Scientist: The target is a bacterial protein containing a class 1 helix-hairpin-helix DNA-binding motif, and the binder is a nanobody.

Target sequence: MQWIKHLFAAALLSVSLLAGAAEPTDAKINLNTATAAELTQLNGIGKAKAEAIVLFRKQQGGFKSVDELTQIKGIGAAIVDKNRARLTLE

Starting nanobody: QLQLVESGGGLVQAGGSMRLSCAASRNIENIFMGWHRQAPGKQRELVAKIFQRYIRYADSVKGRFTISRDNTKNTVYLQMNSLKVEDTAVYYCAAYVLPDEKDYWGQGTQVTVSS

Predicted structure:
């Protein structure tokens, strides 16, 4: 697992149970499976935007890139960029 | 509950224009809305759908039809230009909601294009 050596030598990332702690950065949110509640953990994403993400992916058959988030009102490139490291599609 | 009421249908000559309206009983800002149509003896097909910045059209209507919305009136529109006899159908307004809810449909409005 040499590509994860930059996870700050703290392999606590999978536990993500300690809310508010300085969690390791390997706790990703899957844009195609995450609940609306999980999506609200993203920067600049409240309940309304999280529900819009879930509805959009249902009607589109999933996200093909994280940049498609900009189709949702109030989500611009800056918000996408702030969250990119925390997002996965798979 | 969500109620959808279509209006604006009728008879029009080929090459003409018509605008359909779909009034919703509640705010539609966060609702995926669309138009479908069903010609006699055919399967119902998607015409256009709209959600916030996202818009999609069926290939058969691209460049001729325009979907739009007015959130202050809770209304979705379908502007139909350059109408063809093949556009003759009952047009249905639809609302697609979160996965745990049933989709909603209007009663339909007849569009008849004569040559």
């Amino acid at each position: 697992m040499q590509w994860i050596k930059h996870l700050f030598a703290a392999a606590l990332l999978s536990v993500s149970l300690l809310a508010g702690a300085a969690e390791p950065t390997d706790a990703k949110i899957n844009l195609n499976t995450a609940t609306a509640a999980e999506l609200t953990q993203l920067n600049g994403i409240g309940k309304a935007k999280a529900e819009a993400i879930v509805l959009f992916r249902k009607q589109q058959g999933g996200f093909k890139s994280v940049d498609e988030l900009t189709q949702i009102k109030g989500i611009g490139a800056a918000i996408v960029d702030k969250n990119r490291a925390r997002l996965t599609l798979e | 509950q969500l109620q959808l009421v279509e209006s604006g249908g009728g008879l029009v000559q080929a090459g003409g224009s018509m605008r359909l309206s779909c009034a919703a009983s509640r705010n539609i800002e966060n609702i995926f809305m669309g138009w479908h149509r069903q010609a006699p003896g055919k399967q119902r097909e998607l015409v256009a759908k709209i959600f916030q910045r996202y818009i999609r059209y069926a290939d058969s209507v691209k460049g001729r039809f325009t979907i739009s919305r007015d959130n202050t009136k809770n209304t979705v529109y379908l502007q139909m230009n350059s109408l063809k006899v093949e556009d003759t159908a009952v047009y249905y307004c639809a609302a697609y909601v979160l996965p745990d809810e049933k989709d909603y449909w209007g009663q339909g409005t007849q569009v008849t294009v004569s040559s």

Where does the nanobody sit?

Colleague: On the target helix bearing Leu55, Phe56 and Gln59, and on the stretch from Thr70 to Lys73, where another helix runs into a loop. All structures and outcomes here are computed predictions, not measurements. Numbering is sequential along each chain, with no antibody scheme.

Scientist: I'm curious whether Y54F in the nanobody leaves the target more firmly bound in the prediction.

Colleague: No, predicted binding is about as firm, so Tyr54 stays. This CDR2 ring rests against the target's Phe56, and phenylalanine also reaches Gln60 and Gln71. The binder's Lys49 gains a hydrogen bond to target Gln60, but its Val97 and Pro99 lose contact with target Lys58, so the effects may cancel.

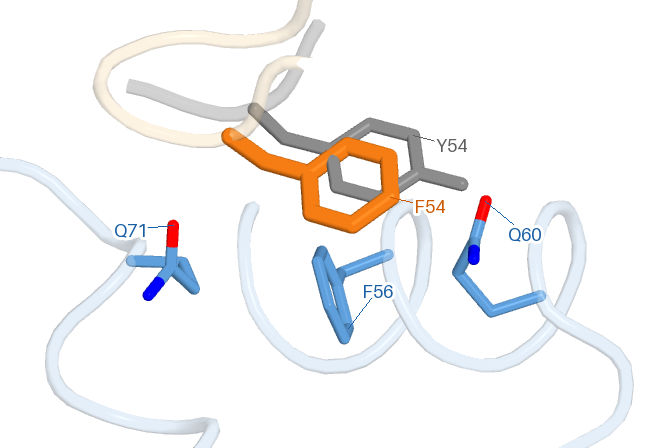
Y54F, with the old side chain gray, the new one orange, and the target's Phe56, Gln60 and Gln71 blue. The close-ups each come from a single predicted structure, whose polar contacts are dashed; some don't hold up in repeat predictions, and the text doesn't count them.

Scientist: Is K49H tolerated without loss of affinity?

Colleague: No, predicted affinity drops. Lys49 in CDR2 hydrogen-bonds to the backbone of the target's Gln59. Histidine may be too short to do that, though this candidate cannot be placed reliably.

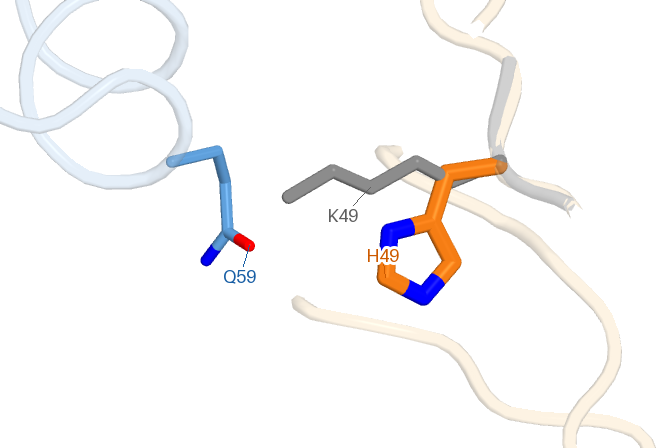
K49H laid onto the earlier design's pose, beside target Gln59.

Scientist: Does L98Y hurt binding?

Colleague: No, it is predicted to help greatly, and this becomes the best design so far. Leu98 in CDR3 lies against the target's Leu55, whereas tyrosine meets Glu51 and Val54. The longer, polar-tipped ring probably suits that partly charged, partly greasy patch, even though the binder's Val97 and Pro99 let go of target Lys58.

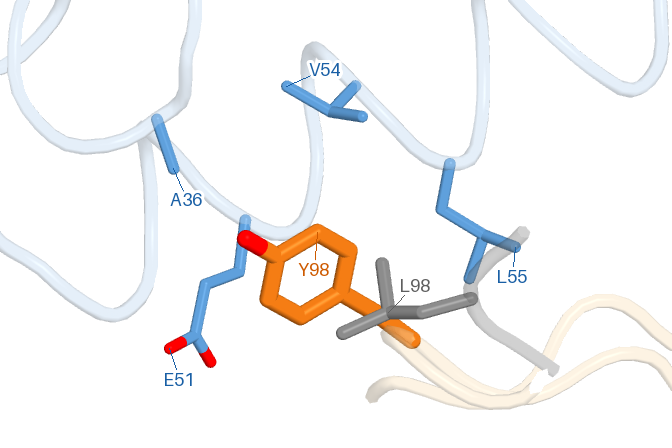
L98Y among target Ala36, Glu51, Val54 and Leu55.

Scientist: With Tyr98 in place, does R53G hold the target more firmly?

Colleague: No, far less firmly in the prediction. Arg53 in CDR2 hydrogen-bonds to the target backbone at Thr70 and Ile72, and lies against Gln71, sharing a backbone hydrogen bond with it. Glycine only grazes Gln71. Arginine's donors plausibly suit the free carbonyls at a helix end.

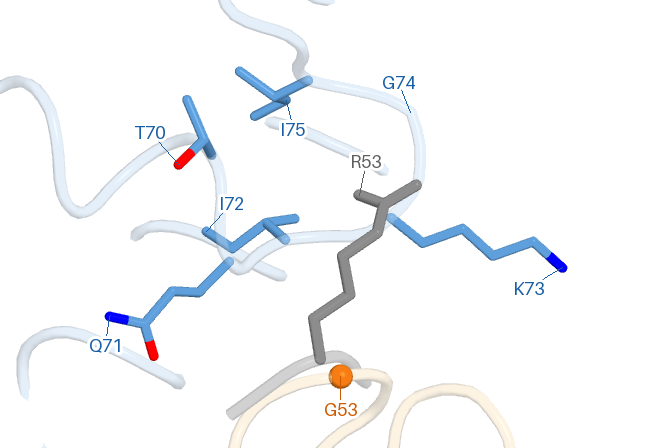
R53G beside the target stretch from Thr70 to Ile75.

Scientist: Is affinity preserved with F32R?

Colleague: No, the predicted loss is large. Phe32 in CDR1 covers the target's Leu55, Phe56 and Gln59, while arginine yields no dependable pose. A charge is probably costly on this largely hydrophobic surface.

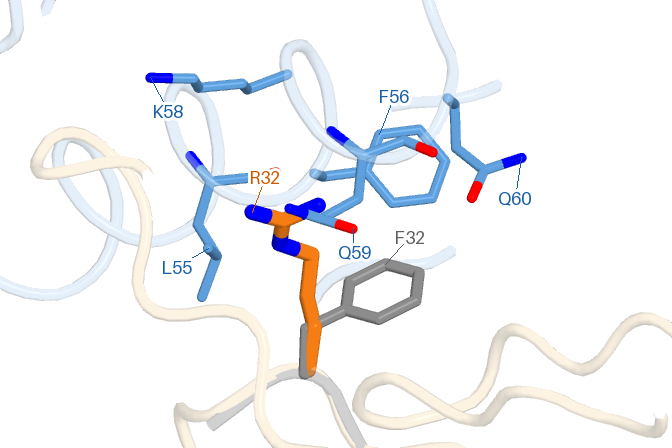
F32R laid onto the earlier design's pose, near target Leu55, Phe56 and Gln59.

Scientist: Does Y98F harm binding?

Colleague: Yes, it is predicted to harm it badly. Both rings meet the target's Glu51 and Val54, so the contacts don't explain the gap. The hydroxyl is the only difference and appears to matter, though no specific hydrogen bond shows up.

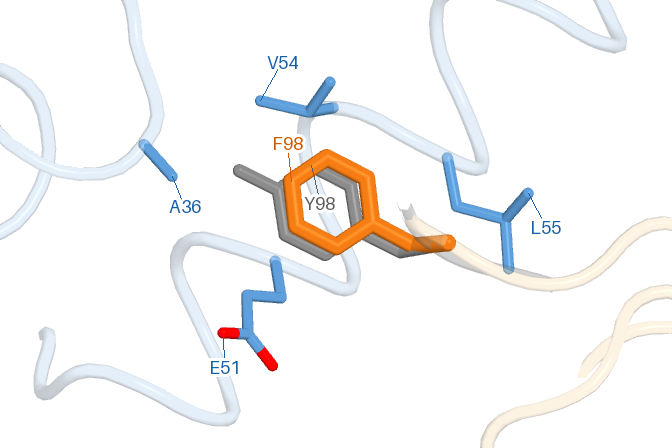
Y98F with target Ala36, Glu51, Val54 and Leu55.

Scientist: I'd value your view on whether Q52I grips more firmly than the best design so far.

Colleague: No, the modelled grip is far weaker. Gln52 in CDR2 nestles against the target's Ile72 and Lys73 and hydrogen-bonds to the latter's backbone. Isoleucine's side chain cannot make that bond, a likely cause, though its placement is uncertain.

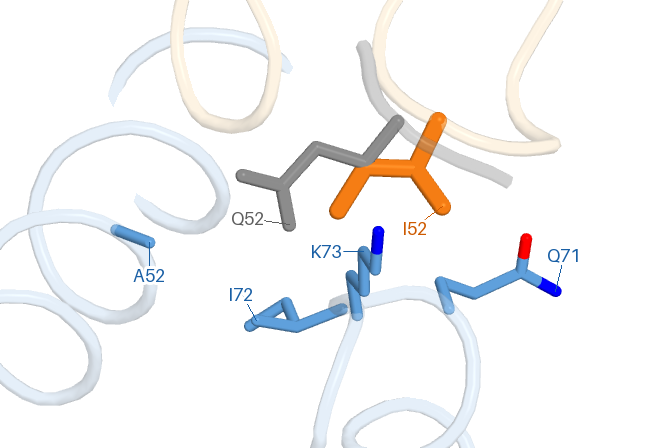
Q52I near target Ala52, Gln71, Ile72 and Lys73.

Scientist: Is Y98P tolerated?

Colleague: No, computed affinity falls sharply. Proline touches the target's Leu55 but gives up tyrosine's contacts with Glu51 and Val54. It presumably lacks both the reach and the polar tip.

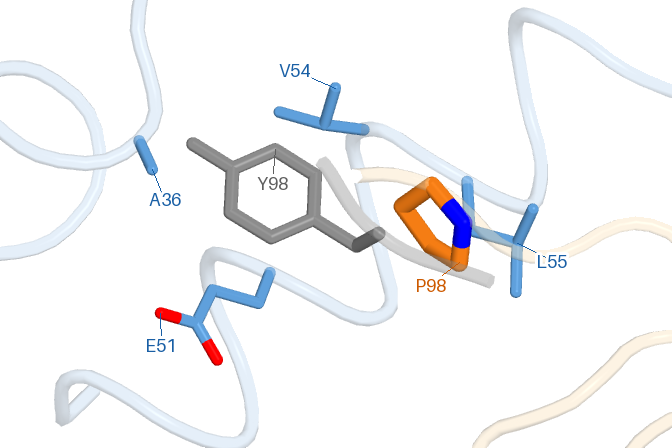
Y98P beside target Ala36, Glu51, Val54 and Leu55.

Scientist: Does Q52W hurt binding?

Colleague: Yes, predicted binding weakens. Tryptophan still lies against the target's Ile72 and Lys73 but loses glutamine's bond to the backbone. The retained packing may be why it costs less than isoleucine.

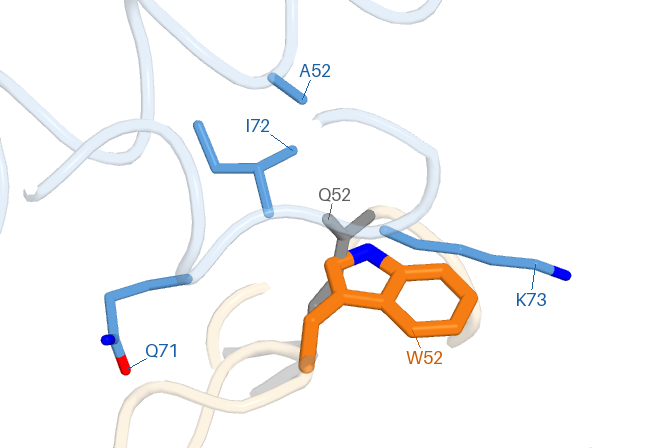
Q52W with target Ala52, Gln71, Ile72 and Lys73.

Scientist: I wonder whether V97Y gives a firmer hold.

Colleague: No, the expected hold is looser. Val97 in CDR3 only brushes the target's Leu55, and tyrosine finds no lasting partner. The binder's Lys49 also loses its bond to target Gln59, so the added bulk may disturb the fit indirectly.

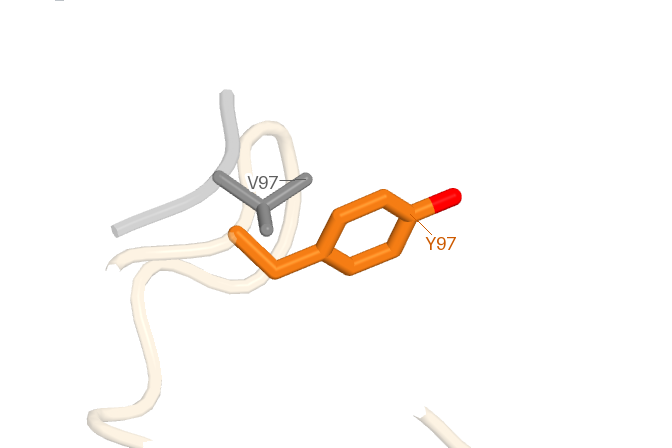
V97Y, with no target residue close enough to draw.

Scientist: Can the nanobody take E101D without losing affinity?

Colleague: Yes, predicted affinity is about unchanged, and Glu101 stays. This CDR3 glutamate hardly touches the target's Lys58, while aspartate forms a salt bridge with it. Such pairs often add little because water competes for both charges.

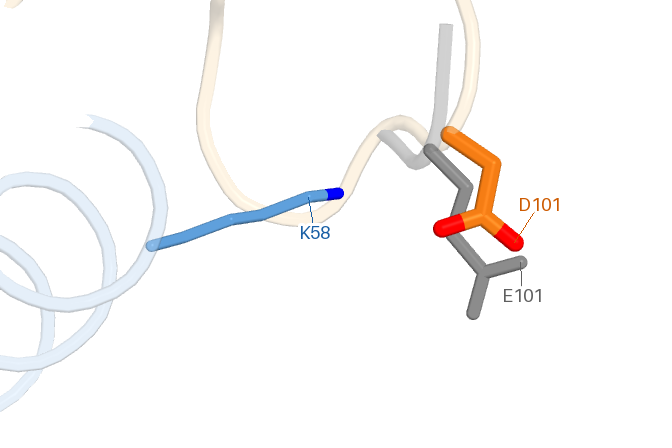
E101D beside target Lys58.

Scientist: Does Y96N impair binding?

Colleague: No, it helps in the prediction, and joins Tyr98 in the best design so far. Old and new residues at this CDR3 position both rest on the target's Gln59. Elsewhere, the backbone of binder Asp100 gains a hydrogen bond to target Lys58, and binder Phe32 leaves target Phe56. A smaller, polar residue may let the loop settle better.

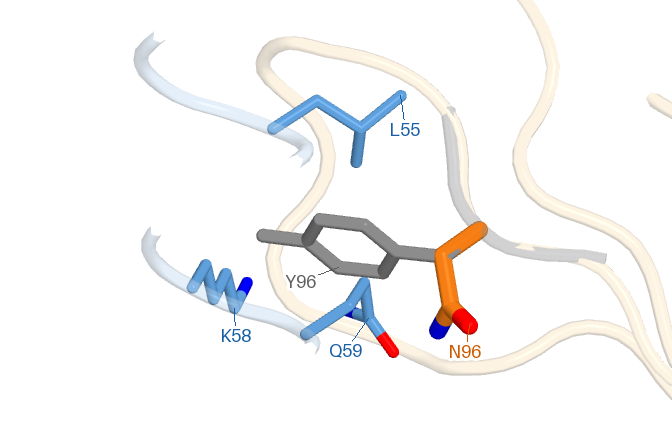
Y96N near target Leu55, Lys58 and Gln59.

Scientist: Does adding Y54D leave the target more firmly bound?

Colleague: No, far less firmly, as modelled. Here the binder's Tyr54 lies across the target's Phe56, Gln60 and Gln71 and hydrogen-bonds to Gln60. Aspartate gives no trustworthy pose. Since phenylalanine is tolerated in the starting design, the trouble is probably the lost ring or the added charge.

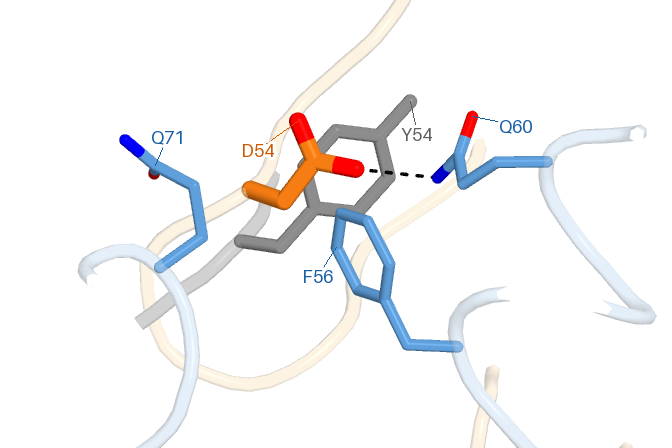
Y54D with target Phe56, Gln60 and Gln71.

Scientist: Is K49F tolerated without loss of affinity?

Colleague: No, predicted affinity drops steeply. The binder's Lys49 now only skims the target's Gln59 and Gln60, and the phenylalanine candidate's pose is uncertain, so contacts explain little. Together with histidine, it suggests that rings fit poorly here.

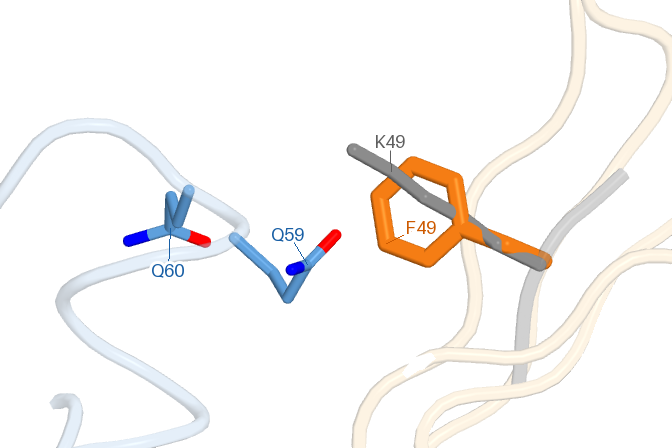
K49F beside target Gln59 and Gln60.

Scientist: Does Q52D hurt binding?

Colleague: Yes, severely in the prediction. The binder's Gln52 leans on target Lys73 and bonds to its backbone, whereas aspartate cannot be placed with confidence. It is shorter and lacks a side-chain donor, so glutamine's reach and amide may be what all the replacements miss.

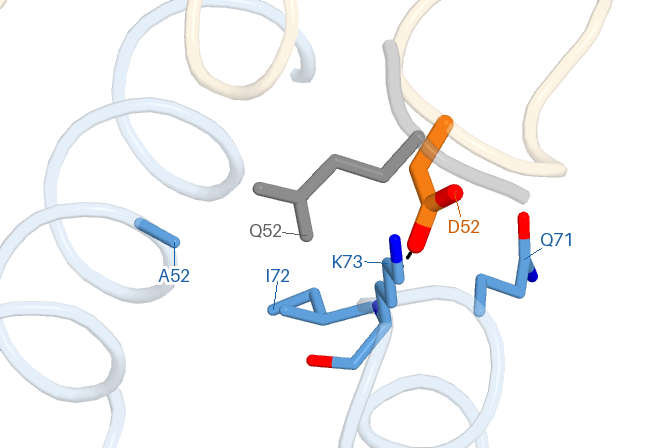
Q52D among target Ala52, Gln71, Ile72 and Lys73.

Scientist: I'm curious whether E101P tightens the hold.

Colleague: No, the computed hold is about the same, so Glu101 remains. In this design it forms a salt bridge with the target's Lys58, which proline scarcely reaches. Again the bridge seems to contribute little.

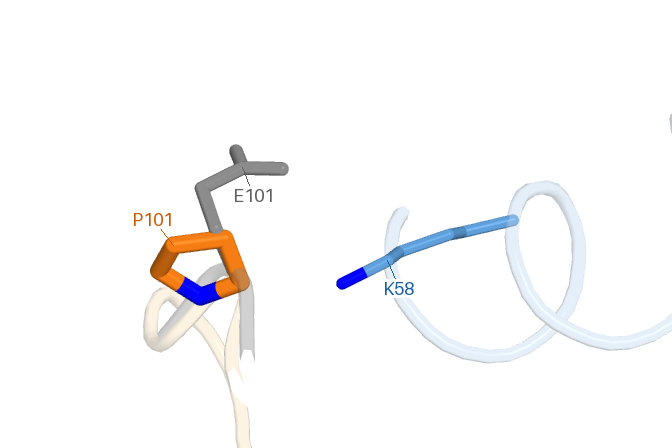
E101P near target Lys58.

Scientist: Is D103T tolerated?

Colleague: Yes, and predicted affinity even improves, so the change is kept. Neither residue at this CDR3 position keeps steady contact with the target, and binder Asp100 loses its backbone bond to target Lys58. The contacts don't account for the gain.

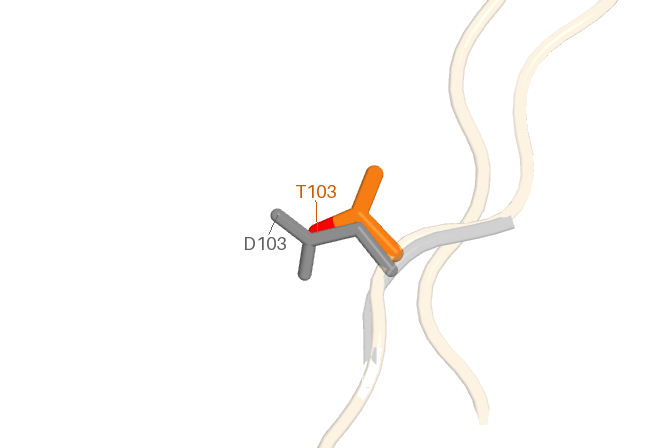
D103T, with no target residue near enough to show.

Scientist: Does F32S weaken binding?

Colleague: Yes, predicted binding is much weaker. The binder's Phe32 sits against target Leu55 and Gln59, and serine leaves the pose unresolved. With both a small polar residue and a long charged one faring badly, the hydrophobic ring looks important.

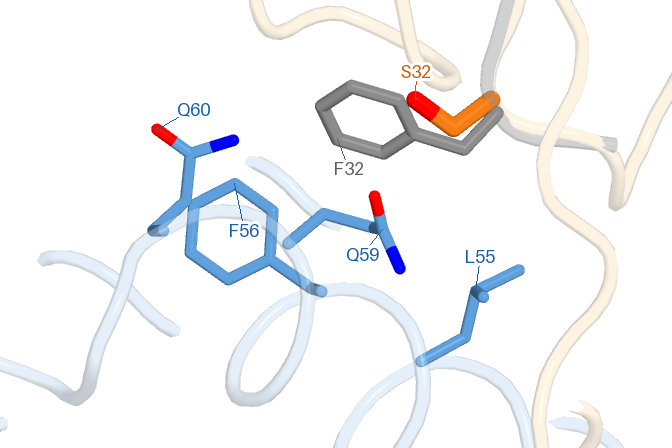
F32S laid onto the earlier design's pose, near target Leu55, Phe56, Gln59 and Gln60.

Scientist: Would N96F bind more firmly than the best design so far?

Colleague: No, less firmly by prediction, so Asn96 stays. Both residues contact the target's Gln59, which leaves the difference unexplained. Still, asparagine outdoes both tyrosine and phenylalanine, suggesting that aromatic bulk is unwelcome here.

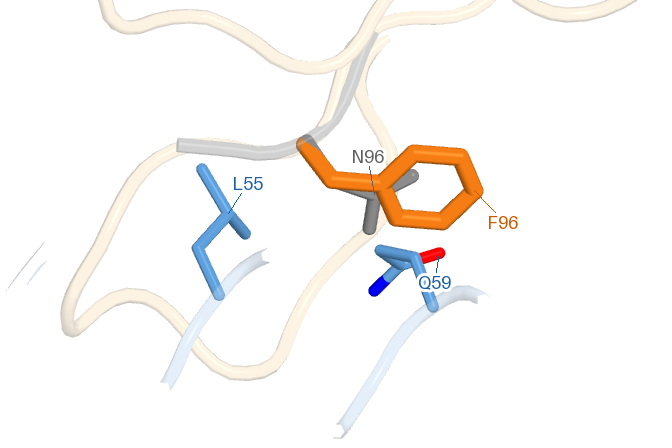
N96F beside target Leu55 and Gln59.

Scientist: Which design comes out best overall?

Colleague: The one carrying L98Y, Y96N and D103T. It is predicted to bind far better than the start, with a confidently modelled interface.

Its sequence: QLQLVESGGGLVQAGGSMRLSCAASRNIENIFMGWHRQAPGKQRELVAKIFQRYIRYADSVKGRFTISRDNTKNTVYLQMNSLKVEDTAVYYCAANVYPDEKTYWGQGTQVTVSS

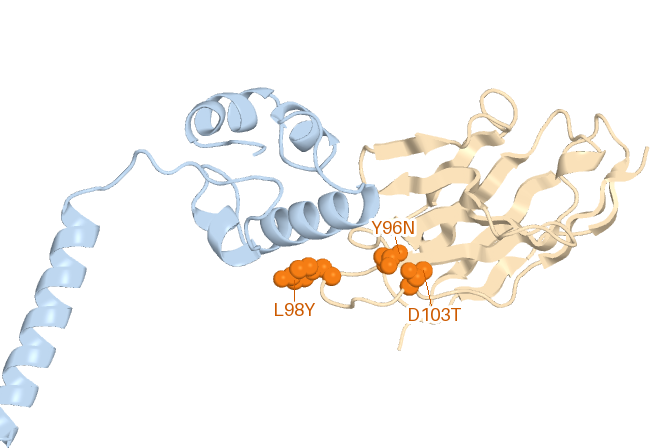
The final complex, with the target pale blue, the binder pale orange, and the side chains from L98Y, Y96N and D103T as orange spheres.

Scientist: So what does this target want from a binder?

Colleague: Along its helix, the predictions favor aromatic rings: binder Phe32 on target Leu55 and Gln59, a ring at binder position 54 on target Phe56, and binder Tyr98, hydroxyl included, on target Glu51 and Val54. Around its loop, they favor hydrogen bonds to the backbone, from binder Gln52 to target Lys73 and from binder Arg53 to target Thr70, Ile72 and Ile75. The binder's Phe51 also lies on the helix, and its Glu29 pairs with target Lys73, but no candidate tests either.

Elsewhere in the binder, the predictions favor lysine at 49, asparagine at 96 and threonine at 103, and are largely indifferent to a salt bridge from 101. They argue against rings at 49, 96 and 97, against removing those at 32, 54 and 98, and against giving up the hydrogen-bonding side chains at 52 and 53.